Tuning a nanobody against a PilZ domain protein

The target is a PilZ domain-containing protein from Electrothrix, possibly just one domain of it: MVDDSRFRKQDRVKLRGYIADITDGIYEYDAIVEDVSFEGLCLTDMSNKFAVEKKIYTAVIVGGPDADSYKLQVQPRWVRRHGDFIEVGFTVIRSPTKWKRFIRELIPKKGTVGMEGEWEHCSNLSVW

The starting nanobody, numbered sequentially along its chain, is: QVQLVESGGGLVQAGDSLRLSCAASGRTSGILRVAWFRQAPGKEREFVAAIGWILGITYYADSVRGRFTISKDNAKNTVNLRMNSLKSEDTAIYYCAAKAFVRTPDSGRYRKKDYWGQGTQVTVSS

Structure prediction before any mutation:
Amino acid sequence: MVDDSRFRKQDRVKLRGYIADITDGIYEYDAIVEDVSFEGLCLTDMSNKFAVEKKIYTAVIVGGPDADSYKLQVQPRWVRRHGDFIEVGFTVIRSPTKWKRFIRELIPKKGTVGMEGEWEHCSNLSVW
Amino acid sequence: QVQLVESGGGLVQAGDSLRLSCAASGRTSGILRVAWFRQAPGKEREFVAAIGWILGITYYADSVRGRFTISKDNAKNTVNLRMNSLKSEDTAIYYCAAKAFVRTPDSGRYRKKDYWGQGTQVTVSS
Repeated sequence: MVDDSRFRKQDRVKLRGYIADITDGIYEYDAIVEDVSFEGLCLTDMSNKFAVEKKIYTAVIVGGPDADSYKLQVQPRWVRRHGDFIEVGFTVIRSPTKWKRFIRELIPKKGTVGMEGEWEHCSNLSVW
Repeated sequence: QVQLVESGGGLVQAGDSLRLSCAASGRTSGILRVAWFRQAPGKEREFVAAIGWILGITYYADSVRGRFTISKDNAKNTVNLRMNSLKSEDTAIYYCAAKAFVRTPDSGRYRKKDYWGQGTQVTVSS
């Protein structure tokens, strides 16, 4: 029996080498994954054209050595401006079992997980 | 690295159809979106259509909506542009582009990068 109750909701792990495609059903926006938890997702390097509204968006997280992908339903909670891009914190409303398992395996490690390296922020924030 | 090779360009009559293909190879697992752009002589390169690699959502420039269709063939890692009801205004070099994430070996940093094909000529005669 796996005791998932031992994982704290607010434990966050920084990820490296993970990207998100997020959509409102009409447009797609790319973003960099900053950190994750069981219920949280922080995306950065997102176009300031992304309208942060209280609604549910579909996000696909892609990354890691095997380019795994996870389809999530997320809802924005806060936004922070960084000049030409924004950082947005989301609550994860729905996630597949493989995502929950992925997060569960990350929490004991703490700190930063994923492919080594930092993201290079660039002006390539166009909406195409 | 992502390599893109376009094919399917040519000379056609107004009203004809053409199908362009963009074959992606290399680290295709990092691709986020693929798009077609075009550039006519003396004009700036303009967006034509795009498709999301994972979710498959399509976008079209107003000038081609209803006439052009972008699609992805997952088995072949190709993105196709079916162009119907071609007009002389559609004459251009058509470029395939992919937006992907990469890790740069020199710096070890991750970035989003656009990759471009060499282009394929489409000429629509009256």

Every structure and effect described here comes from a computed prediction of the interface, not from a measurement.

What does G52L do in the nanobody's second binding loop, CDR2? The mutant ranks far lower than the starting design, which remains the baseline. Gly52 only grazes the target's Glu28, and with leucine there the nanobody cannot be placed reliably. Glycine has no side chain, so the loop may lack room for a bulky one.

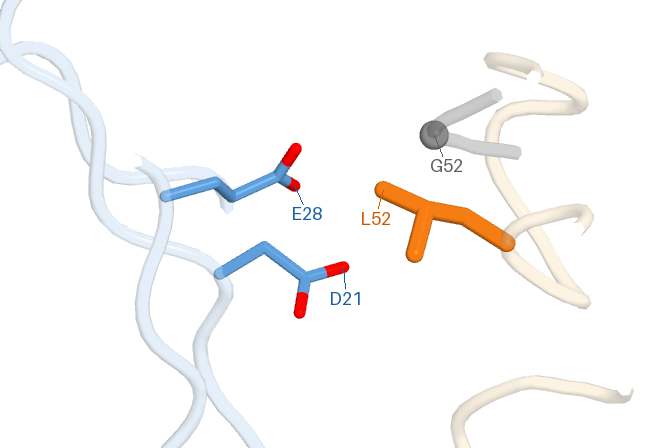
G52L near target Asp21 and Glu28, with the old residue in gray, the new one in orange and the target's residues in blue. Here and below, any dashes link polar atoms that lie close in one sampled model; only those that persist from model to model count as bonds in the text.

How about Y110L, in CDR3? Predicted binding is reduced. Tyr110 lies against the target's Gly17, Met115, Glu116, Gly117 and Trp119, and hydrogen bonds to the backbone of Met115 and Glu116. The mutant yields no dependable complex, but leucine lacks both the ring and the hydroxyl, which this arrangement may need.

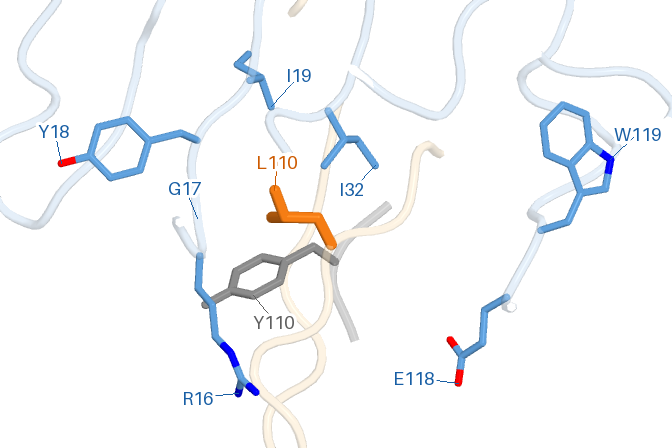
Y110L with target Gly17, Ile19, Ile32 and Trp119.

What happens with R33M/Y59K/Y110W, one mutation in each loop? Computed binding goes down sharply. In the baseline, Arg33 forms salt bridges with the target's Asp21 and Asp30, while Tyr59 rests on target Tyr27. Methionine cannot pair with those acids, a plausible cost, though with three changes and no trustworthy structure the blame cannot be assigned.

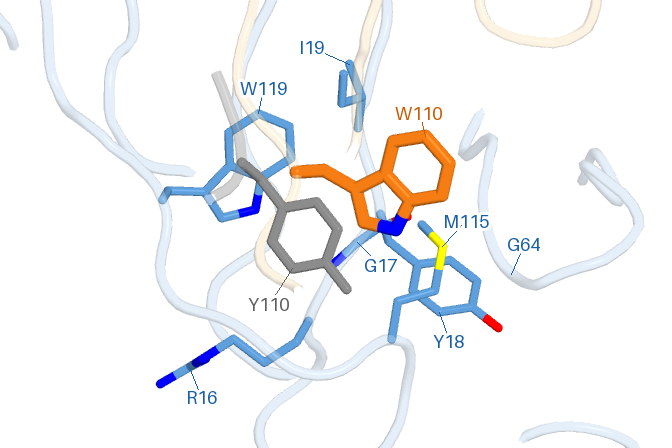
Y110W laid onto the baseline pose, near target Gly17, Met115 and Trp119.

And K99S/F101W/Y110R, all within CDR3? This mutant is predicted to bind much more weakly. Before the change, Lys99 leans on the target's Trp128, and Phe101 on its Ile19 and Trp119. No clear binding mode emerges afterward. Shortening one side chain, enlarging another and putting a charge in place of Tyr110 could each disturb the loop's packing.

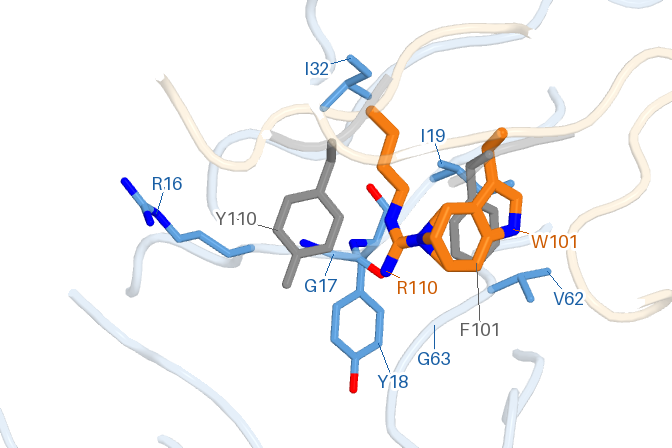
Y110R and F101W among target Arg16, Gly17, Ile19 and Ile32.

What comes of L55F/Y59F/R103G, spanning CDR2 and CDR3? Predicted binding is essentially unchanged, and the baseline stays. Leu55 touches the target's Thr23, Glu28 and Val60, and the larger Phe55 adds Asp21, Ile22 and Thr58. However, Phe59 loses hold of target Tyr27, and Gly103 gives up the arginine's hydrogen bond to the backbone of target Glu116. The gains and losses may cancel.

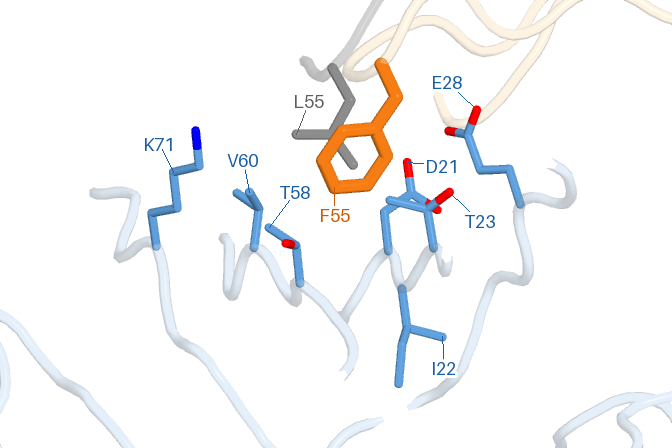
L55F with target Asp21, Thr23, Glu28, Thr58 and Val60.

How does Y110H fare? It ranks lower. Histidine keeps an aromatic ring and can form hydrogen bonds, but it is smaller and more polar than tyrosine. It may not reproduce Tyr110's fit against the target around Met115 and Trp119, although the modelled complex is too uncertain to confirm this.

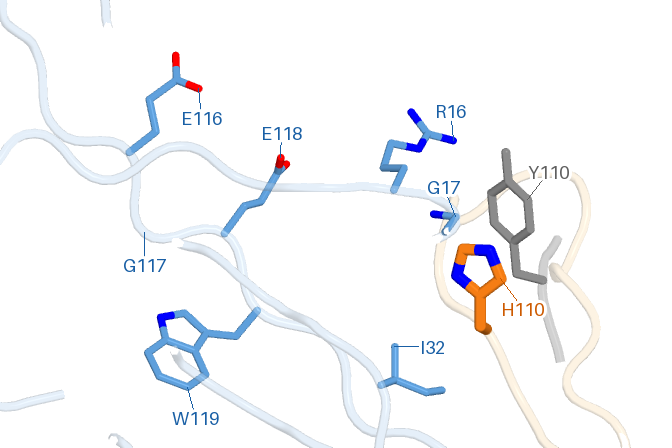
Y110H beside target Gly17, Glu116, Glu118 and Trp119.

What about R111V, next door in CDR3? Predicted affinity decreases. Arg111 makes a salt bridge with the target's Glu120, which a short, uncharged valine cannot do. That loss is a likely cause, though the mutant offers no reliable structure to inspect.

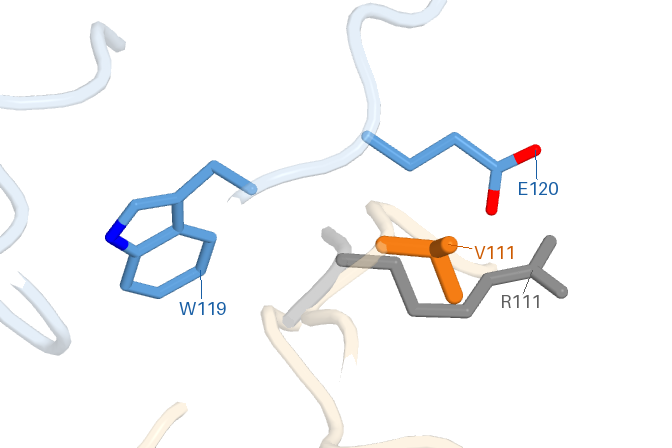
R111V near target Trp119 and Glu120.

Where does I54V/I57T/K99Q land? It ranks much lower. In the baseline's CDR2, Ile54 sits on target Val60 and Ile57 on target Glu28, while Lys99 in CDR3 meets target Trp128. All three replacements trim hydrocarbon surface and might loosen the packing, but their contacts are unresolved and their effects cannot be separated.

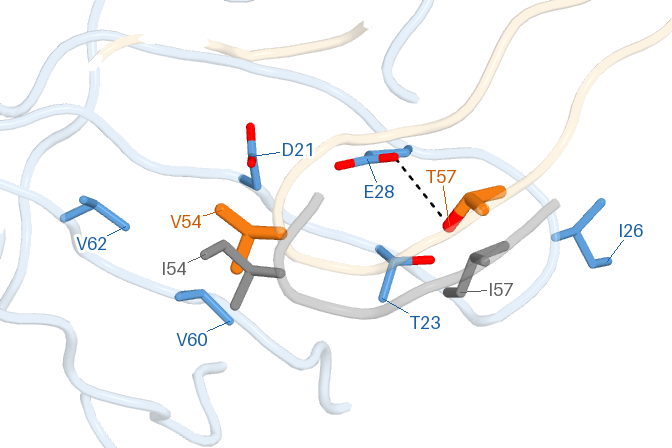
I57T and I54V with target Thr23, Glu28, Val60 and Val62.

What does L55F/I57T/Y110L do? Predicted binding is improved, and this mutant becomes the baseline. The nanobody settles into a shifted position, with Phe55 spread over the target's Asp21, Ile22, Thr23, Glu28, Thr58, Ala59 and Val60. Where isoleucine simply touches target Glu28, Thr57 also hydrogen bonds to it through both side chain and backbone, and the neighboring Gly56 adds a backbone bond. Of the tyrosine's partners, Leu110 keeps only target Gly17.

Each of these mutations has already appeared in a mutant that ranks no higher, and Y110L alone lowers predicted binding. Perhaps a better anchored CDR2 makes the old Tyr110 contacts dispensable, but the credit belongs to the combination.

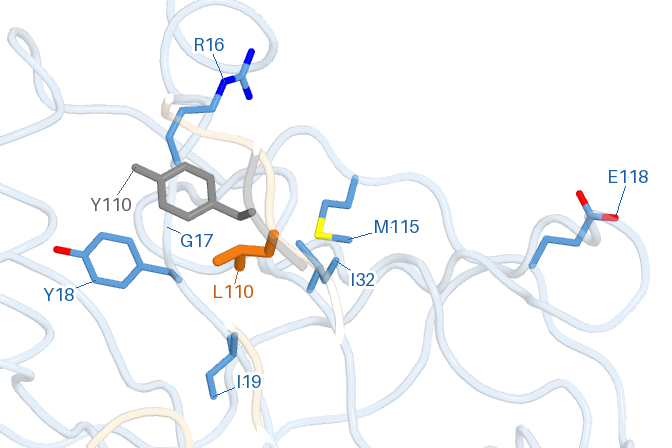
Y110L with target Gly17, Ile19, Ile32 and Met115.

How does R33L/I54L/Y59W compare with this baseline? Predicted affinity decreases steeply. Arg33 in CDR1 pairs with target Asp30, Ile54 contacts target Asp21 and Val60, and Tyr59 lies against target Tyr27 and Val127. Arg33 and Tyr59 also hydrogen bond to the backbone of target Glu28. The mutant finds no convincing placement. Removing Arg33's charge again accompanies a large drop, though again alongside other mutations.

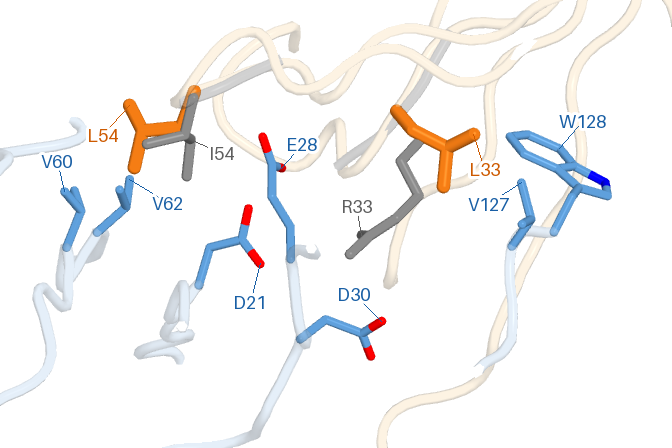
R33L and I54L laid onto the baseline pose, near target Asp21, Asp30 and Val60.

What follows from F101Y, which adds a hydroxyl in CDR3? The mutant is predicted to bind more tightly and is carried forward. Phe101 contacts the target's Ile19 and Ile32. Tyr101 keeps both, extends to Asp30 and Ala31, and hydrogen bonds to Asp30 and Asp45. As the pose adjusts, the backbone of Phe55 also bonds to target Glu28. Tyrosine seems well suited to a hydrophobic patch bordered by acids, with a ring for one and a hydroxyl for the other.

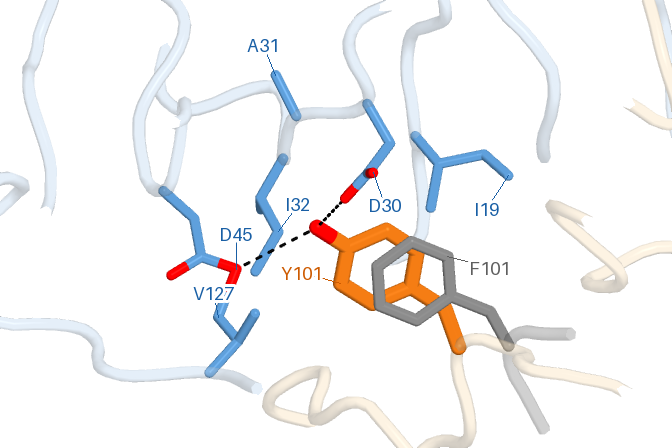
F101Y among target Ile19, Asp30, Ile32 and Asp45.

What about T57R, back in CDR2? Computed binding goes down a long way. Arg57 reaches the backbone of the target's Gly25 and Ile26 and lies along Ile26, Tyr27 and Glu28. But threonine's side-chain hydrogen bond to Glu28 disappears, and the nanobody moves, losing the Phe55 backbone bond too. A short, well-placed hydroxyl apparently serves this glutamate better than a long, positively charged side chain.

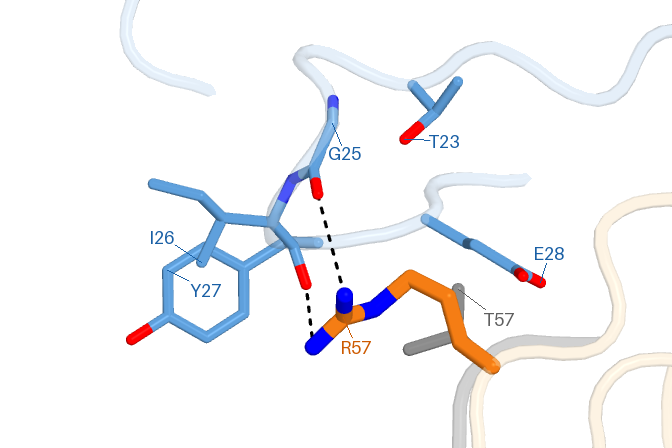
T57R beside target Gly25, Ile26, Tyr27 and Glu28.

How does L110N turn out? It ranks far lower. Leu110 now touches the target's Gly17 and Ile32, whereas the similarly sized but polar asparagine retains only Ile32. The pose changes, and Tyr101 loses its hydrogen bonds to target Asp30 and Asp45. Leucine's nonpolar packing may help hold CDR3 where Tyr101 can make them.

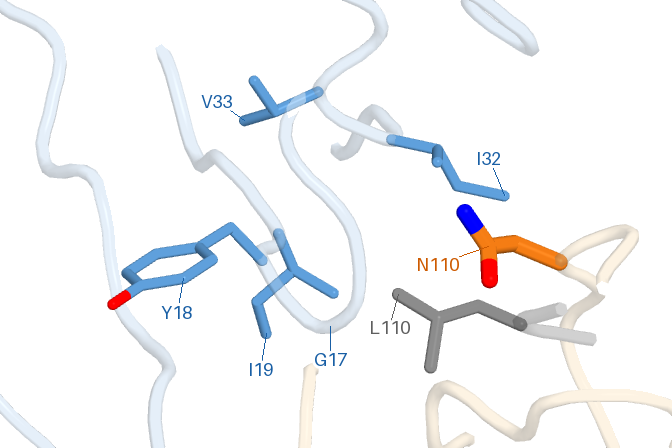
L110N near target Gly17, Ile19 and Ile32.

And K112Y, farther along CDR3? Predicted binding is greatly reduced. Lys112 forms a salt bridge with target Asp30. Tyr112 merely rests against that acid, while picking up target Trp119 and a backbone bond with Glu120. In the altered pose Arg33 gains a salt bridge to target Asp21, but Tyr101 loses target Ile32 and its bonds to Asp30 and Asp45. The new contacts seem a poor exchange for the charge pairing and Tyr101's fit.

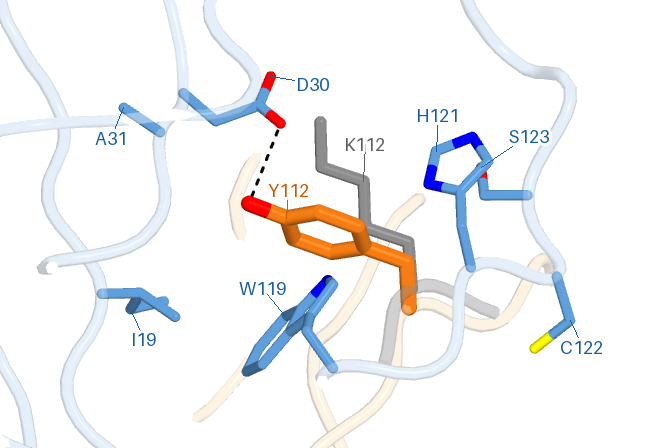
K112Y, with the baseline nanobody laid onto the new pose, near target Asp30, Trp119 and His121.

What does L32V do in CDR1? Predicted affinity increases, making this mutant the baseline. Valine touches target Asp30 just as leucine does, while the nanobody shifts and Tyr101 loses its hydrogen bond to target Asp45. The contacts do not explain the gain, though they suggest that the Asp45 bond is dispensable.

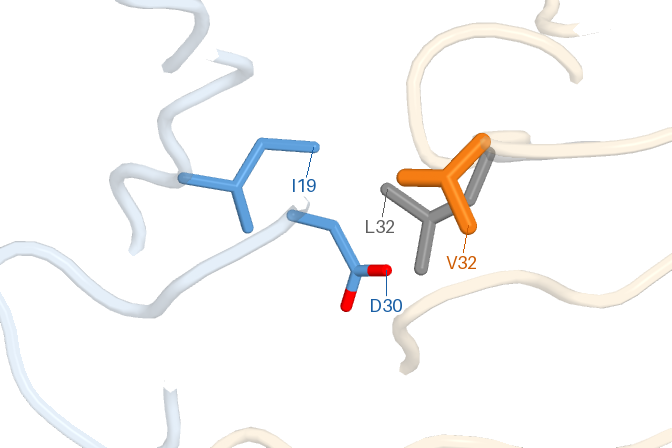
L32V beside target Ile19 and Asp30.

What happens with G30S/V32I/F55T, across CDR1 and CDR2? The mutant is predicted to bind far more weakly. In the baseline, Gly30 just brushes target Ile19, Val32 meets target Asp30, and Phe55 covers a broad patch of the target's strands around Thr23 and Val60. Threonine is too small to replace that ring, making F55T the natural suspect, but no well-defined complex forms and the CDR1 changes may contribute.

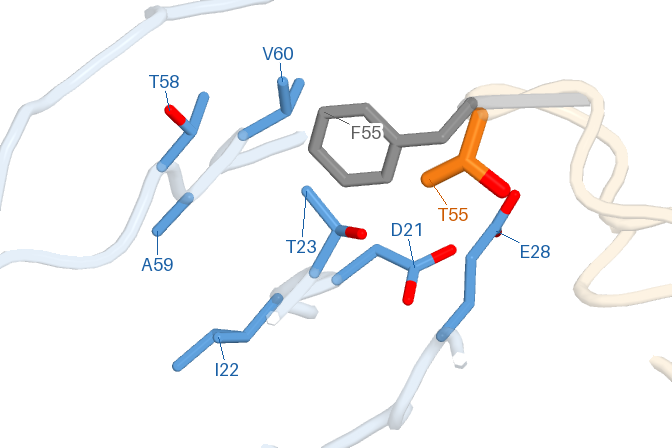
F55T laid onto the baseline pose, with target Asp21, Thr23, Glu28 and Val60.

How does S107T, in CDR3, compare? It ranks about the same and is not kept. Neither serine nor threonine makes a lasting contact with the target, so the extra methyl group probably has little to act on.

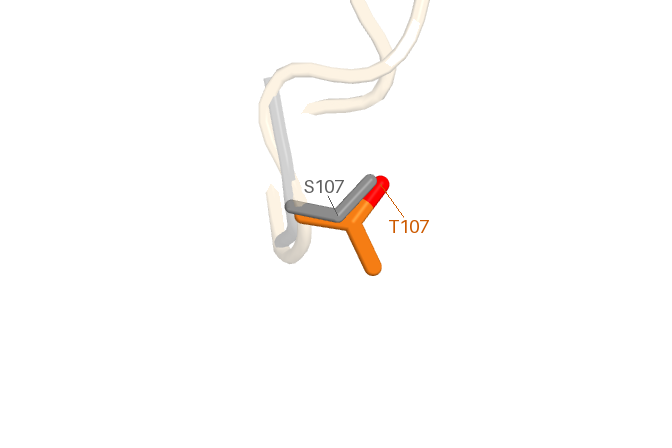
S107T, with no target residue close enough to draw.

The best design carries L32V/L55F/I57T/F101Y/Y110L and ranks far higher than the starting nanobody, with a confidently predicted interface. Its sequence is: QVQLVESGGGLVQAGDSLRLSCAASGRTSGIVRVAWFRQAPGKEREFVAAIGWIFGTTYYADSVRGRFTISKDNAKNTVNLRMNSLKSEDTAIYYCAAKAYVRTPDSGRLRKKDYWGQGTQVTVSS

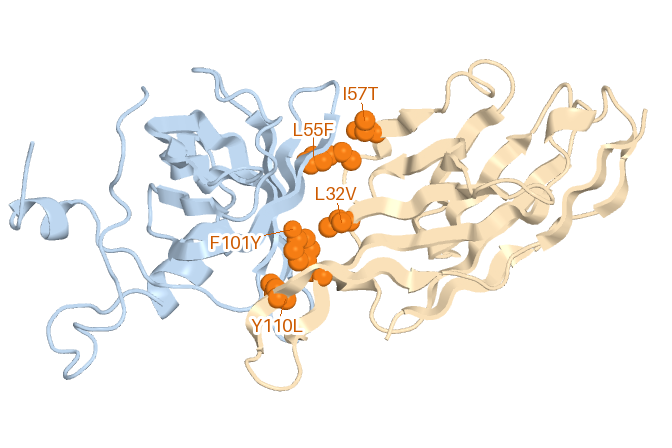
The final complex, with the target in pale blue, the nanobody in pale orange and the mutated side chains as orange spheres.

The predictions favor a binder that covers this target's exposed strands and satisfies two of its acids, Glu28 and Asp30. In CDR2, that means a broad aromatic side chain at position 55, with Ile54 beside it on target Val60 and Tyr59 on target Tyr27. It also means a small hydrogen bond donor, threonine, at 57, which joins the loop's backbone in holding Glu28. Around Asp30, the favored nanobody has positive charges at 33 and 112, a compact valine at 32, and a tyrosine at 101 that bonds to the acid while covering target Ile19 and Ile32. In this pose, a nonpolar leucine at 110 suits target Gly17 and Ile32.

The predictions disfavor bulk at nanobody position 52, arginine at 57, asparagine at 110 and tyrosine in place of Lys112. Shrinking Phe55 or neutralizing Arg33 also looks risky, although that evidence comes only from combined mutations. These preferences depend on context: Leu110 lowers computed binding on its own, yet belongs to the best design alongside Phe55 and Thr57.